# A nanobody at the surface of a cupin protein

Our target is a cupin domain-containing protein from Pseudomonadota: MHKFIALGVMAMCFCTSTVHAATKVTPLLVHDLKGIPGKEGAMLRVDYAPGESDPIHRHNASVFVYVLKGAITMQVKGQAPVTLHEGQTFFEGPDDVHLLGQNASKTEPAEFLAFFVKDKLVPFIFPVH

Our starting binder is this nanobody: QVKLQESGGGLVQPGESLTLSCAVSVRDFSLYDLGWYRQAPGKQREMVASIDSDGGTEYLDSVKGRFTVSRDNTKNTVKLQMNSLKPEDTAIYYCNAWRVKDLTLYIYWGQGTQVTVSS

The predicted pose of the binder on its target:
Amino acid sequence: MHKFIALGVMAMCFCTSTVHAATKVTPLLVHDLKGIPGKEGAMLRVDYAPGESDPIHRHNASVFVYVLKGAITMQVKGQAPVTLHEGQTFFEGPDDVHLLGQNASKTEPAEFLAFFVKDKLVPFIFPVH
Amino acid sequence: QVKLQESGGGLVQPGESLTLSCAVSVRDFSLYDLGWYRQAPGKQREMVASIDSDGGTEYLDSVKGRFTVSRDNTKNTVKLQMNSLKPEDTAIYYCNAWRVKDLTLYIYWGQGTQVTVSS
């Protein structure tokens, strides 16, 4: 029995046509909001690989989105989905459930800014069960 | 308890080099993205360099070609090699580590280390 001789596991994991669906998040700026005690502003850059989507979630925050590259499809519960292109914006409120957040393309990456106004010391994302 | 500890700051002359190091006490260090940020007096904190879990790097335009970020996943460290230092590089430099796990963004900051380049 020599299963590691079948190092074809690396070859199987090397599916060049398959884009691993990992949303990459880069914190660009996090700063206290002196005029709003207990709150912080956070600007994140989010990168979607081609075909990538987020699980259903909520933020418990006000979130402003600005698309930098490519196109994304966003939907909050109770509203129709919208596809946003470079320079377009989207808003989620603290009580919104984010049903759909995905790259609109299966072949091109997408990138957007997400600016949060949130309570300090709480997560940026909350799962919905 | 997560702790990020920067070291290697100091006072140098223009054109000299410094190496900053940050020890990062997290589980699964190899899964974190890492960054160096700086804040000069009276200015906002800005990202200087980052290195993701796959080894991909990004740099602030004003430091490209002079600064190099690297990581050591066996020692749980991230380093910033700063060459050709200029007075405008004077700032407190902060180590930062972040990761998304189970839909939660974890962000941790170090306490900072001072870099001063004489004018």

The target site combines strand residues Lys24 to His31, Leu44 and Arg45 with loop residues Ala22, Glu52 and Val122 to Ile125. We number each chain sequentially, without an antibody scheme. Every structure and outcome here is computed, and none comes from measurement. Each variant is compared with the parent sequence, meaning the best design so far.

## CDR3 and the surface around target Phe124

We begin in CDR3, the binder's third variable loop, with Val100Phe, Leu103His and Leu105Gly. Predicted affinity increases. Originally, binder Leu105 covers target Val25, Leu44 and Phe124. Now Phe100 covers all three plus target Ile125, while Gly105 makes a backbone hydrogen bond with target Phe124. His103 gives up the leucine's packing against target Pro55, Ile125 and Pro127, the pose shifts, and binder Tyr106 gains target Val122 and Pro123. Plausibly, the ring takes over the hydrophobic patch and glycine lets the backbones approach. All three substitutions enter the parent sequence.

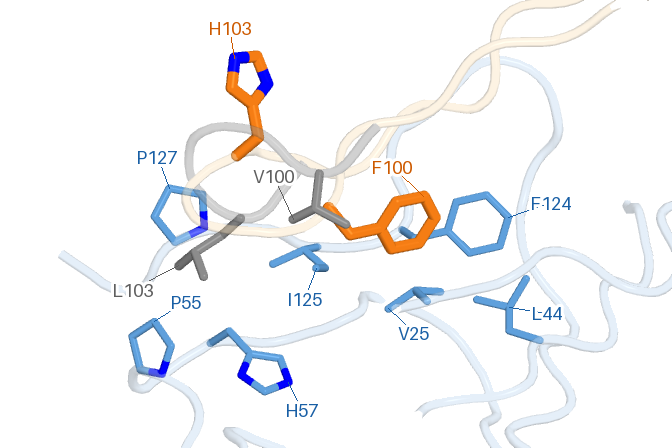
Leu103His and Val100Phe near target Val25, Leu44, Phe124 and Ile125, with old side chains gray, new ones orange and target residues blue. Throughout, dashed lines are the polar contacts of just the one model drawn; the discussion ignores those that don't recur across predictions.

Next come Trp98Phe, Gly105Thr and Ile107Phe. Computed binding goes down sharply, and no reliable pose emerges. In the parent sequence, Trp98 hydrogen-bonds to the backbone of target Val25. Phenylalanine lacks the ring NH for that bond, which may be part of the cost.

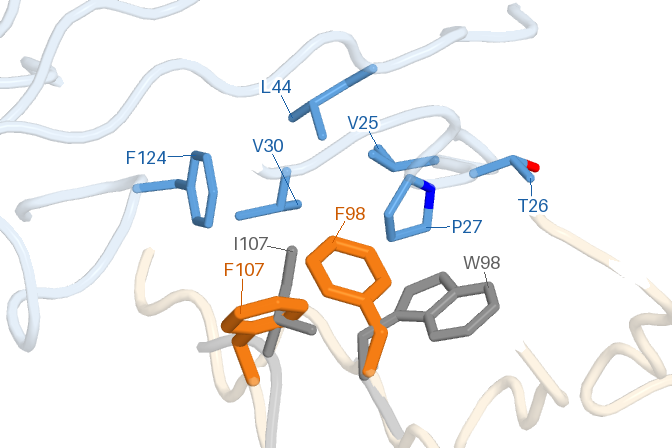
Ile107Phe and Trp98Phe, laid onto the earlier design's pose, near target Val25, Pro27 and Phe124.

Now take Asp33Gly in CDR1, with Tyr106Gly and Ile107Val. The predicted effect is strongly negative, leaving the binder's placement uncertain. Binder Tyr106 normally rests on target Val122 and Pro123, and Ile107 on target Pro27 and Phe124, so trimming both probably sacrifices hydrophobic contact.

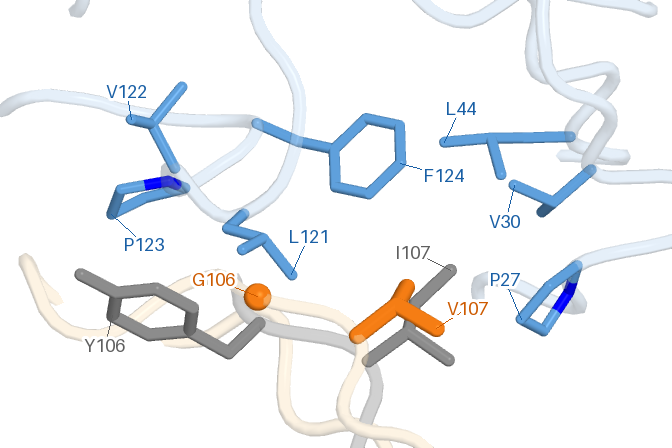
Ile107Val and Tyr106Gly beside target Pro27, Val122, Pro123 and Phe124.

Asp52Gln in CDR2, combined with Thr104Ile and Gly105Tyr, is predicted to destabilize the complex greatly. Without a dependable structure, we reason from the old contacts. Glutamine cannot keep the salt bridge to target Lys24, and the bulkier CDR3 residues may disturb backbone pairing with target Phe124 and Ile125.

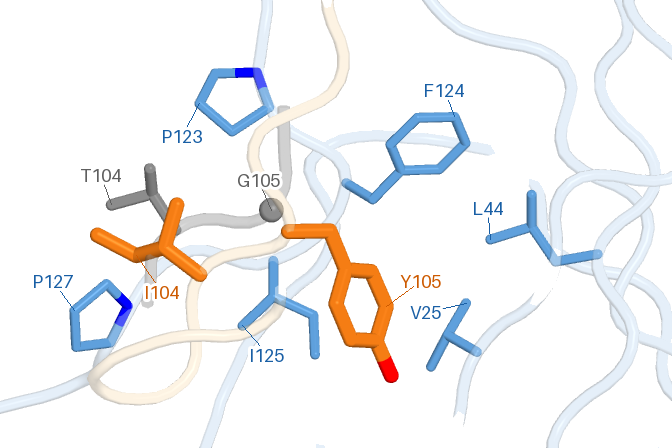
Gly105Tyr and Thr104Ile near target Pro123, Phe124 and Ile125.

With Phe100Tyr, Thr104Tyr and Gly105Leu, predicted affinity decreases. Leu105 reclaims target Leu44 and Phe124, while Tyr100 lies against target Thr23, Val25 and Ile125, suggesting that these binder positions compete for one patch. Tyr104 reaches target Pro127 but loses the backbone bond to Ile125, and binder Tyr106 loses its packing.

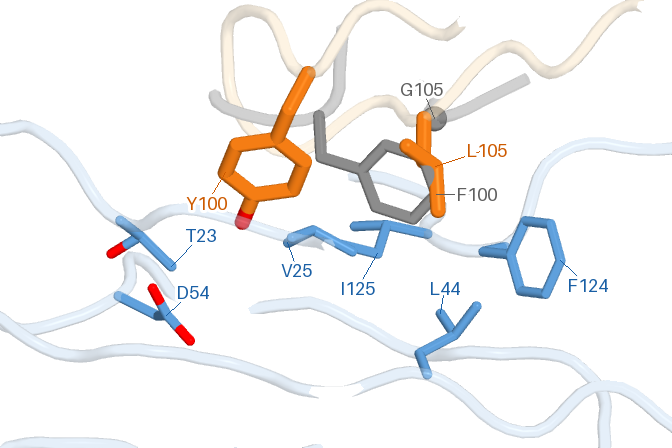
Phe100Tyr and Gly105Leu among target Thr23, Val25, Leu44 and Phe124.

At the same positions, consider Phe100Val, Thr104Asp and Gly105Val. Computed binding goes down steeply. Asp104 hydrogen-bonds to the target backbone at Phe124 and Ile125, but neither valine reaches target Leu44. The binder also shifts, losing packing at its Asp52 and Tyr106. The new polar contacts apparently cannot compensate.

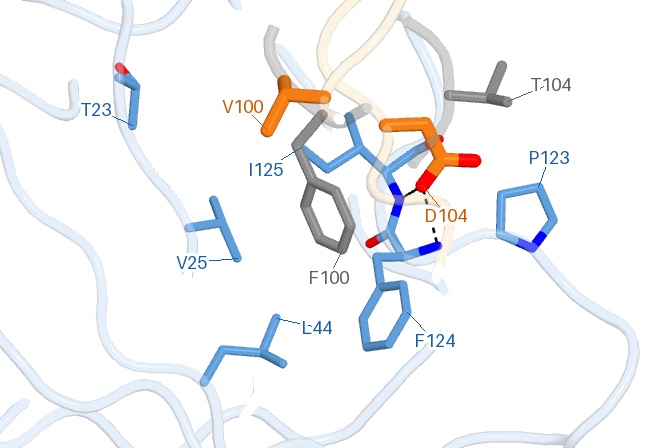
Phe100Val and Thr104Asp near target Val25, Pro123, Phe124 and Ile125.

## CDR2, CDR3 and the target strands

The next variant carries Asp33Ile, Glu58Asp and Phe100Val. Predicted affinity decreases greatly, and the complex cannot be modelled with confidence. Shortening binder Glu58 may strain its salt bridge to target Arg45, on top of the loss of the ring at position 100.

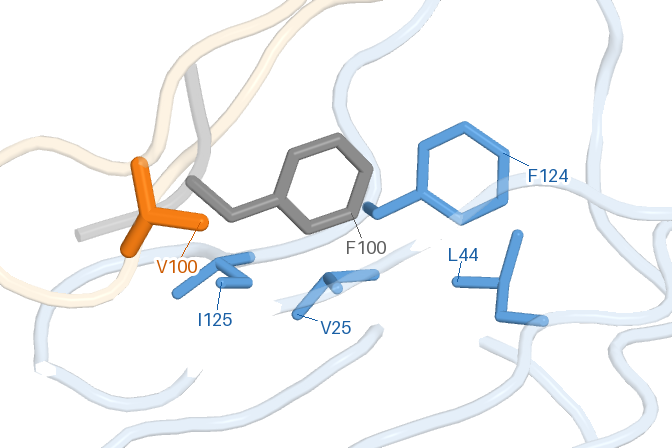
Phe100Val, laid onto the earlier design's pose, with target Val25, Leu44, Phe124 and Ile125.

Pair Gly56Asp with Phe100Val, and the predicted effect is negative. Binder position 56 makes no lasting contact before or after. Val100 keeps target Val25 but loses Leu44, Phe124 and Ile125, and binder Trp109 leaves target Val30. The missing ring is the likelier cause, although the aspartate could contribute.

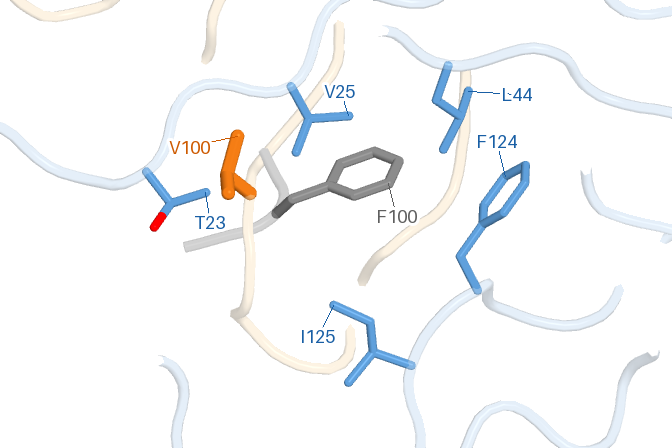
Phe100Val beside target Val25, Leu44, Phe124 and Ile125.

Glu58Trp and Trp98Phe together are predicted to destabilize the complex severely. We have no trustworthy pose, but the chemistry suggests why: one removes the charge that pairs with target Arg45, and the other the hydrogen-bond donor for target Val25.

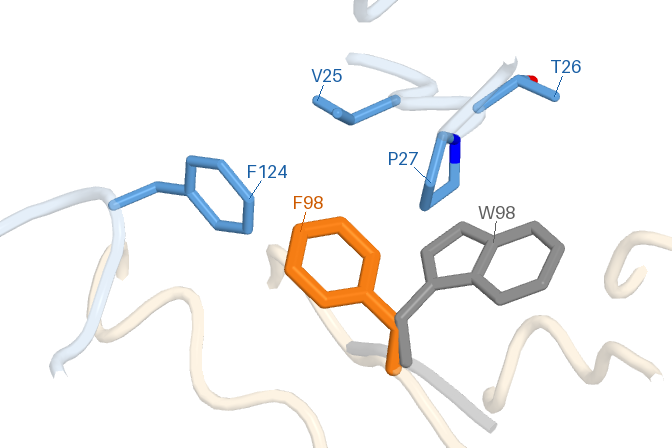
Trp98Phe near target Val25, Thr26 and Pro27.

For Asp52Tyr with Tyr106Ile, computed binding goes up. Tyr52 still lies against target Lys24 and adds a hydrogen bond to target Thr26, while binder Asp54 takes over the salt bridge. So the binder appears to gain a polar contact without leaving the lysine unpaired. Ile106 keeps target Pro123 but not Val122. Binder Met47 loses target Thr26, and Gly105 its backbone bond to target Phe124. We carry both substitutions forward.

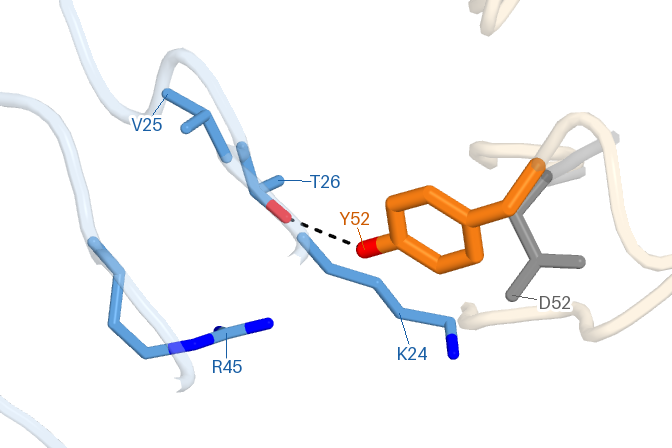
Asp52Tyr beside target Lys24, Thr26 and Arg45.

## Along target Val25 and the Pro123 loop

Now we make Trp98Tyr, Gly105Asp and Ile106Val. The predicted effect is large and negative. Tyr98 stays on target Pro27 but loses the bond to Val25. Val106 touches target Val122 and Pro123, while Asp105 only grazes that hydrophobic loop, probably a poor setting for a charge. Binder Phe100 and Thr104 also lose some of their contacts there.

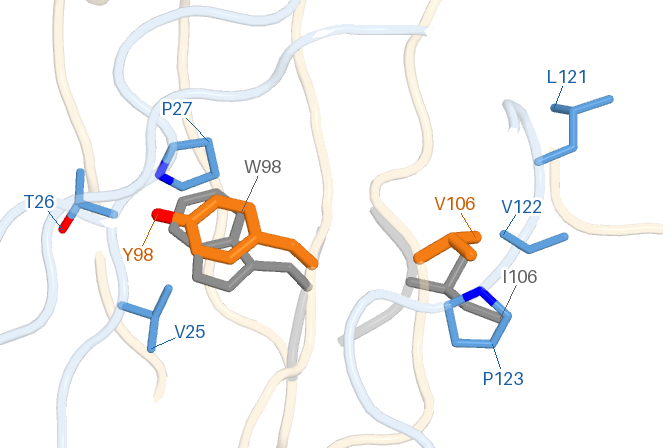
Trp98Tyr and Ile106Val with target Val25, Pro27, Val122 and Pro123.

With Tyr52Phe and Thr104Ala, predicted affinity decreases. Ala104 preserves threonine's packing on target Pro123 and its backbone bonds to Phe124 and Ile125. Phe52 keeps target Lys24 but has no hydroxyl for Thr26, a plausible source of the loss. Binder Glu58 also sits near the like-charged target Asp47, and added contacts from binder Trp98 and Gly105 do not make up the difference.

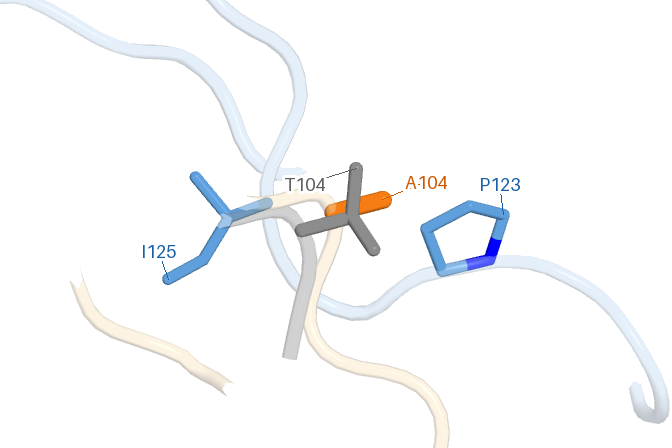
Thr104Ala beside target Pro123 and Ile125.

Next are Trp98Val, Thr104Met and Ile106Leu, and computed binding goes down a long way. Val98 touches target Val25 and Pro27 without the hydrogen bond, and Met104 loses both packing and backbone pairing. Binder Lys101 also loses a salt bridge to target Glu52. These losses seem to outweigh Leu106 keeping target Pro123 and new contacts from binder His103 and Gly105.

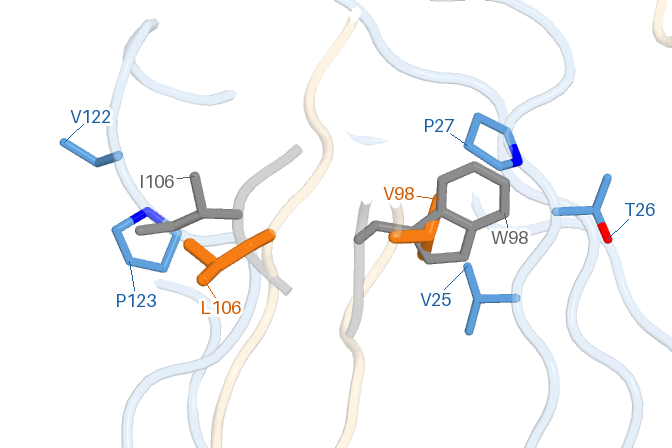
Trp98Val and Ile106Leu near target Val25, Pro27 and Pro123.

## Around target Lys24 and Pro27

Gly56Ser and Asn96Ser together are predicted to stabilize the complex. Ser56 only brushes target Lys24, and binder position 96 has no persistent target contact either way, so the contacts do not explain the gain. Both serines join the parent sequence.

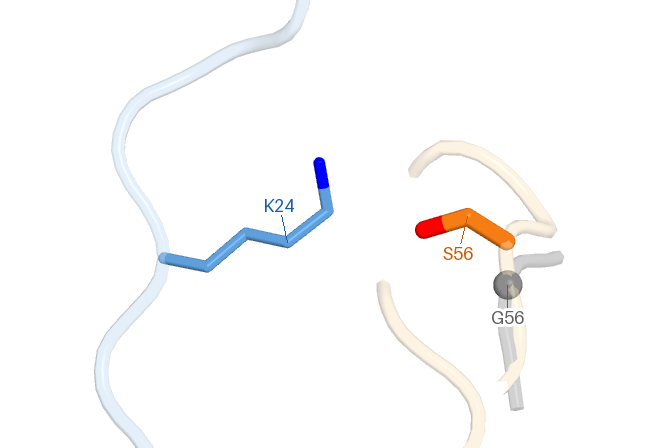
Gly56Ser near target Lys24.

With Tyr52Met and Gly105Met, predicted affinity decreases sharply. Met52 rests against target Thr26, losing the hydrogen bond and the packing on Lys24. Met105 covers target Val25 and Phe124 and gains a backbone bond. However, the pose shifts, binder Phe100 loses target Leu44 and Phe124, and binder Thr104 loses a backbone bond. Again, positions 100 and 105 seem to compete.

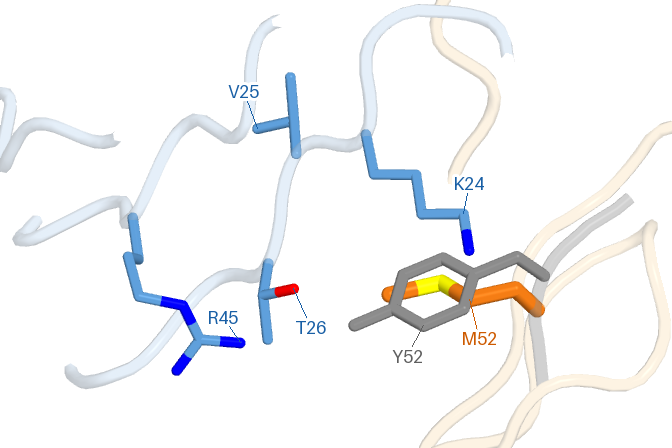
Tyr52Met beside target Lys24 and Thr26.

Take Ile106Phe and Ile107Trp: the predicted effect is strongly negative. Phe106 adds target Val122, and Trp107 trades target Phe124 for Leu29 and Val30. The binder moves, and although Gly105 gains a backbone bond, Thr104 loses its hold on target Pro123, Phe124 and Ile125. The extra bulk may push CDR3 out of register.

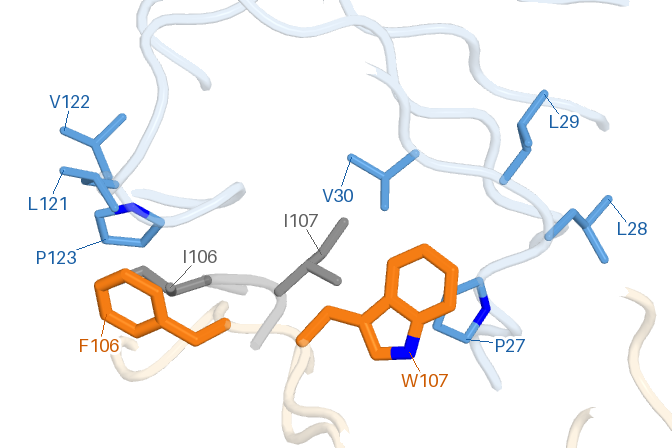
Ile107Trp and Ile106Phe among target Pro27, Leu29, Val30, Val122 and Pro123.

## What this target wants

The best design carries Asp52Tyr, Gly56Ser, Asn96Ser, Val100Phe, Leu103His, Leu105Gly and Tyr106Ile. Its modelled interface is confident, and its predicted binding is far better than at the start.

Here is its sequence: QVKLQESGGGLVQPGESLTLSCAVSVRDFSLYDLGWYRQAPGKQREMVASIYSDGSTEYLDSVKGRFTVSRDNTKNTVKLQMNSLKPEDTAIYYCSAWRFKDHTGIIYWGQGTQVTVSS

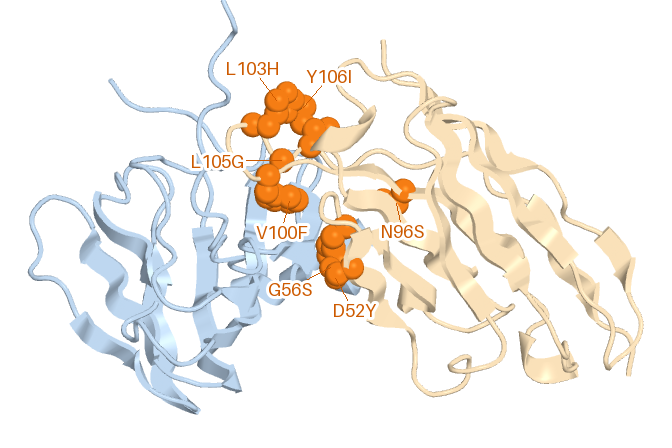
The final complex, with the target pale blue, the binder pale orange and side chains that differ from the start as orange spheres.

Because substitutions always come in groups here, individual preferences remain inferences. In CDR3, the predictions favor phenylalanine at 100 to span target Val25, Leu44, Phe124 and Ile125, with glycine at 105 leaving it room. They favor tryptophan at 98 to bond with the target strand, a small residue such as threonine at 104 for backbone pairing, and isoleucines at 106 and 107 against target Pro123, Pro27 and Phe124.

In CDR2, they favor tyrosine at 52, offering a ring to target Lys24 and a hydroxyl to Thr26, with acidic residues at 54 and 58 facing target Lys24 and Arg45. The binder's framework adds Tyr37 on target Pro27 and Trp109 on target Val30.

The predictions argue against shrinking binder Phe100, crowding it from position 105, removing the hydrogen-bonding groups of Tyr52 or Trp98, and placing large rings at both 106 and 107.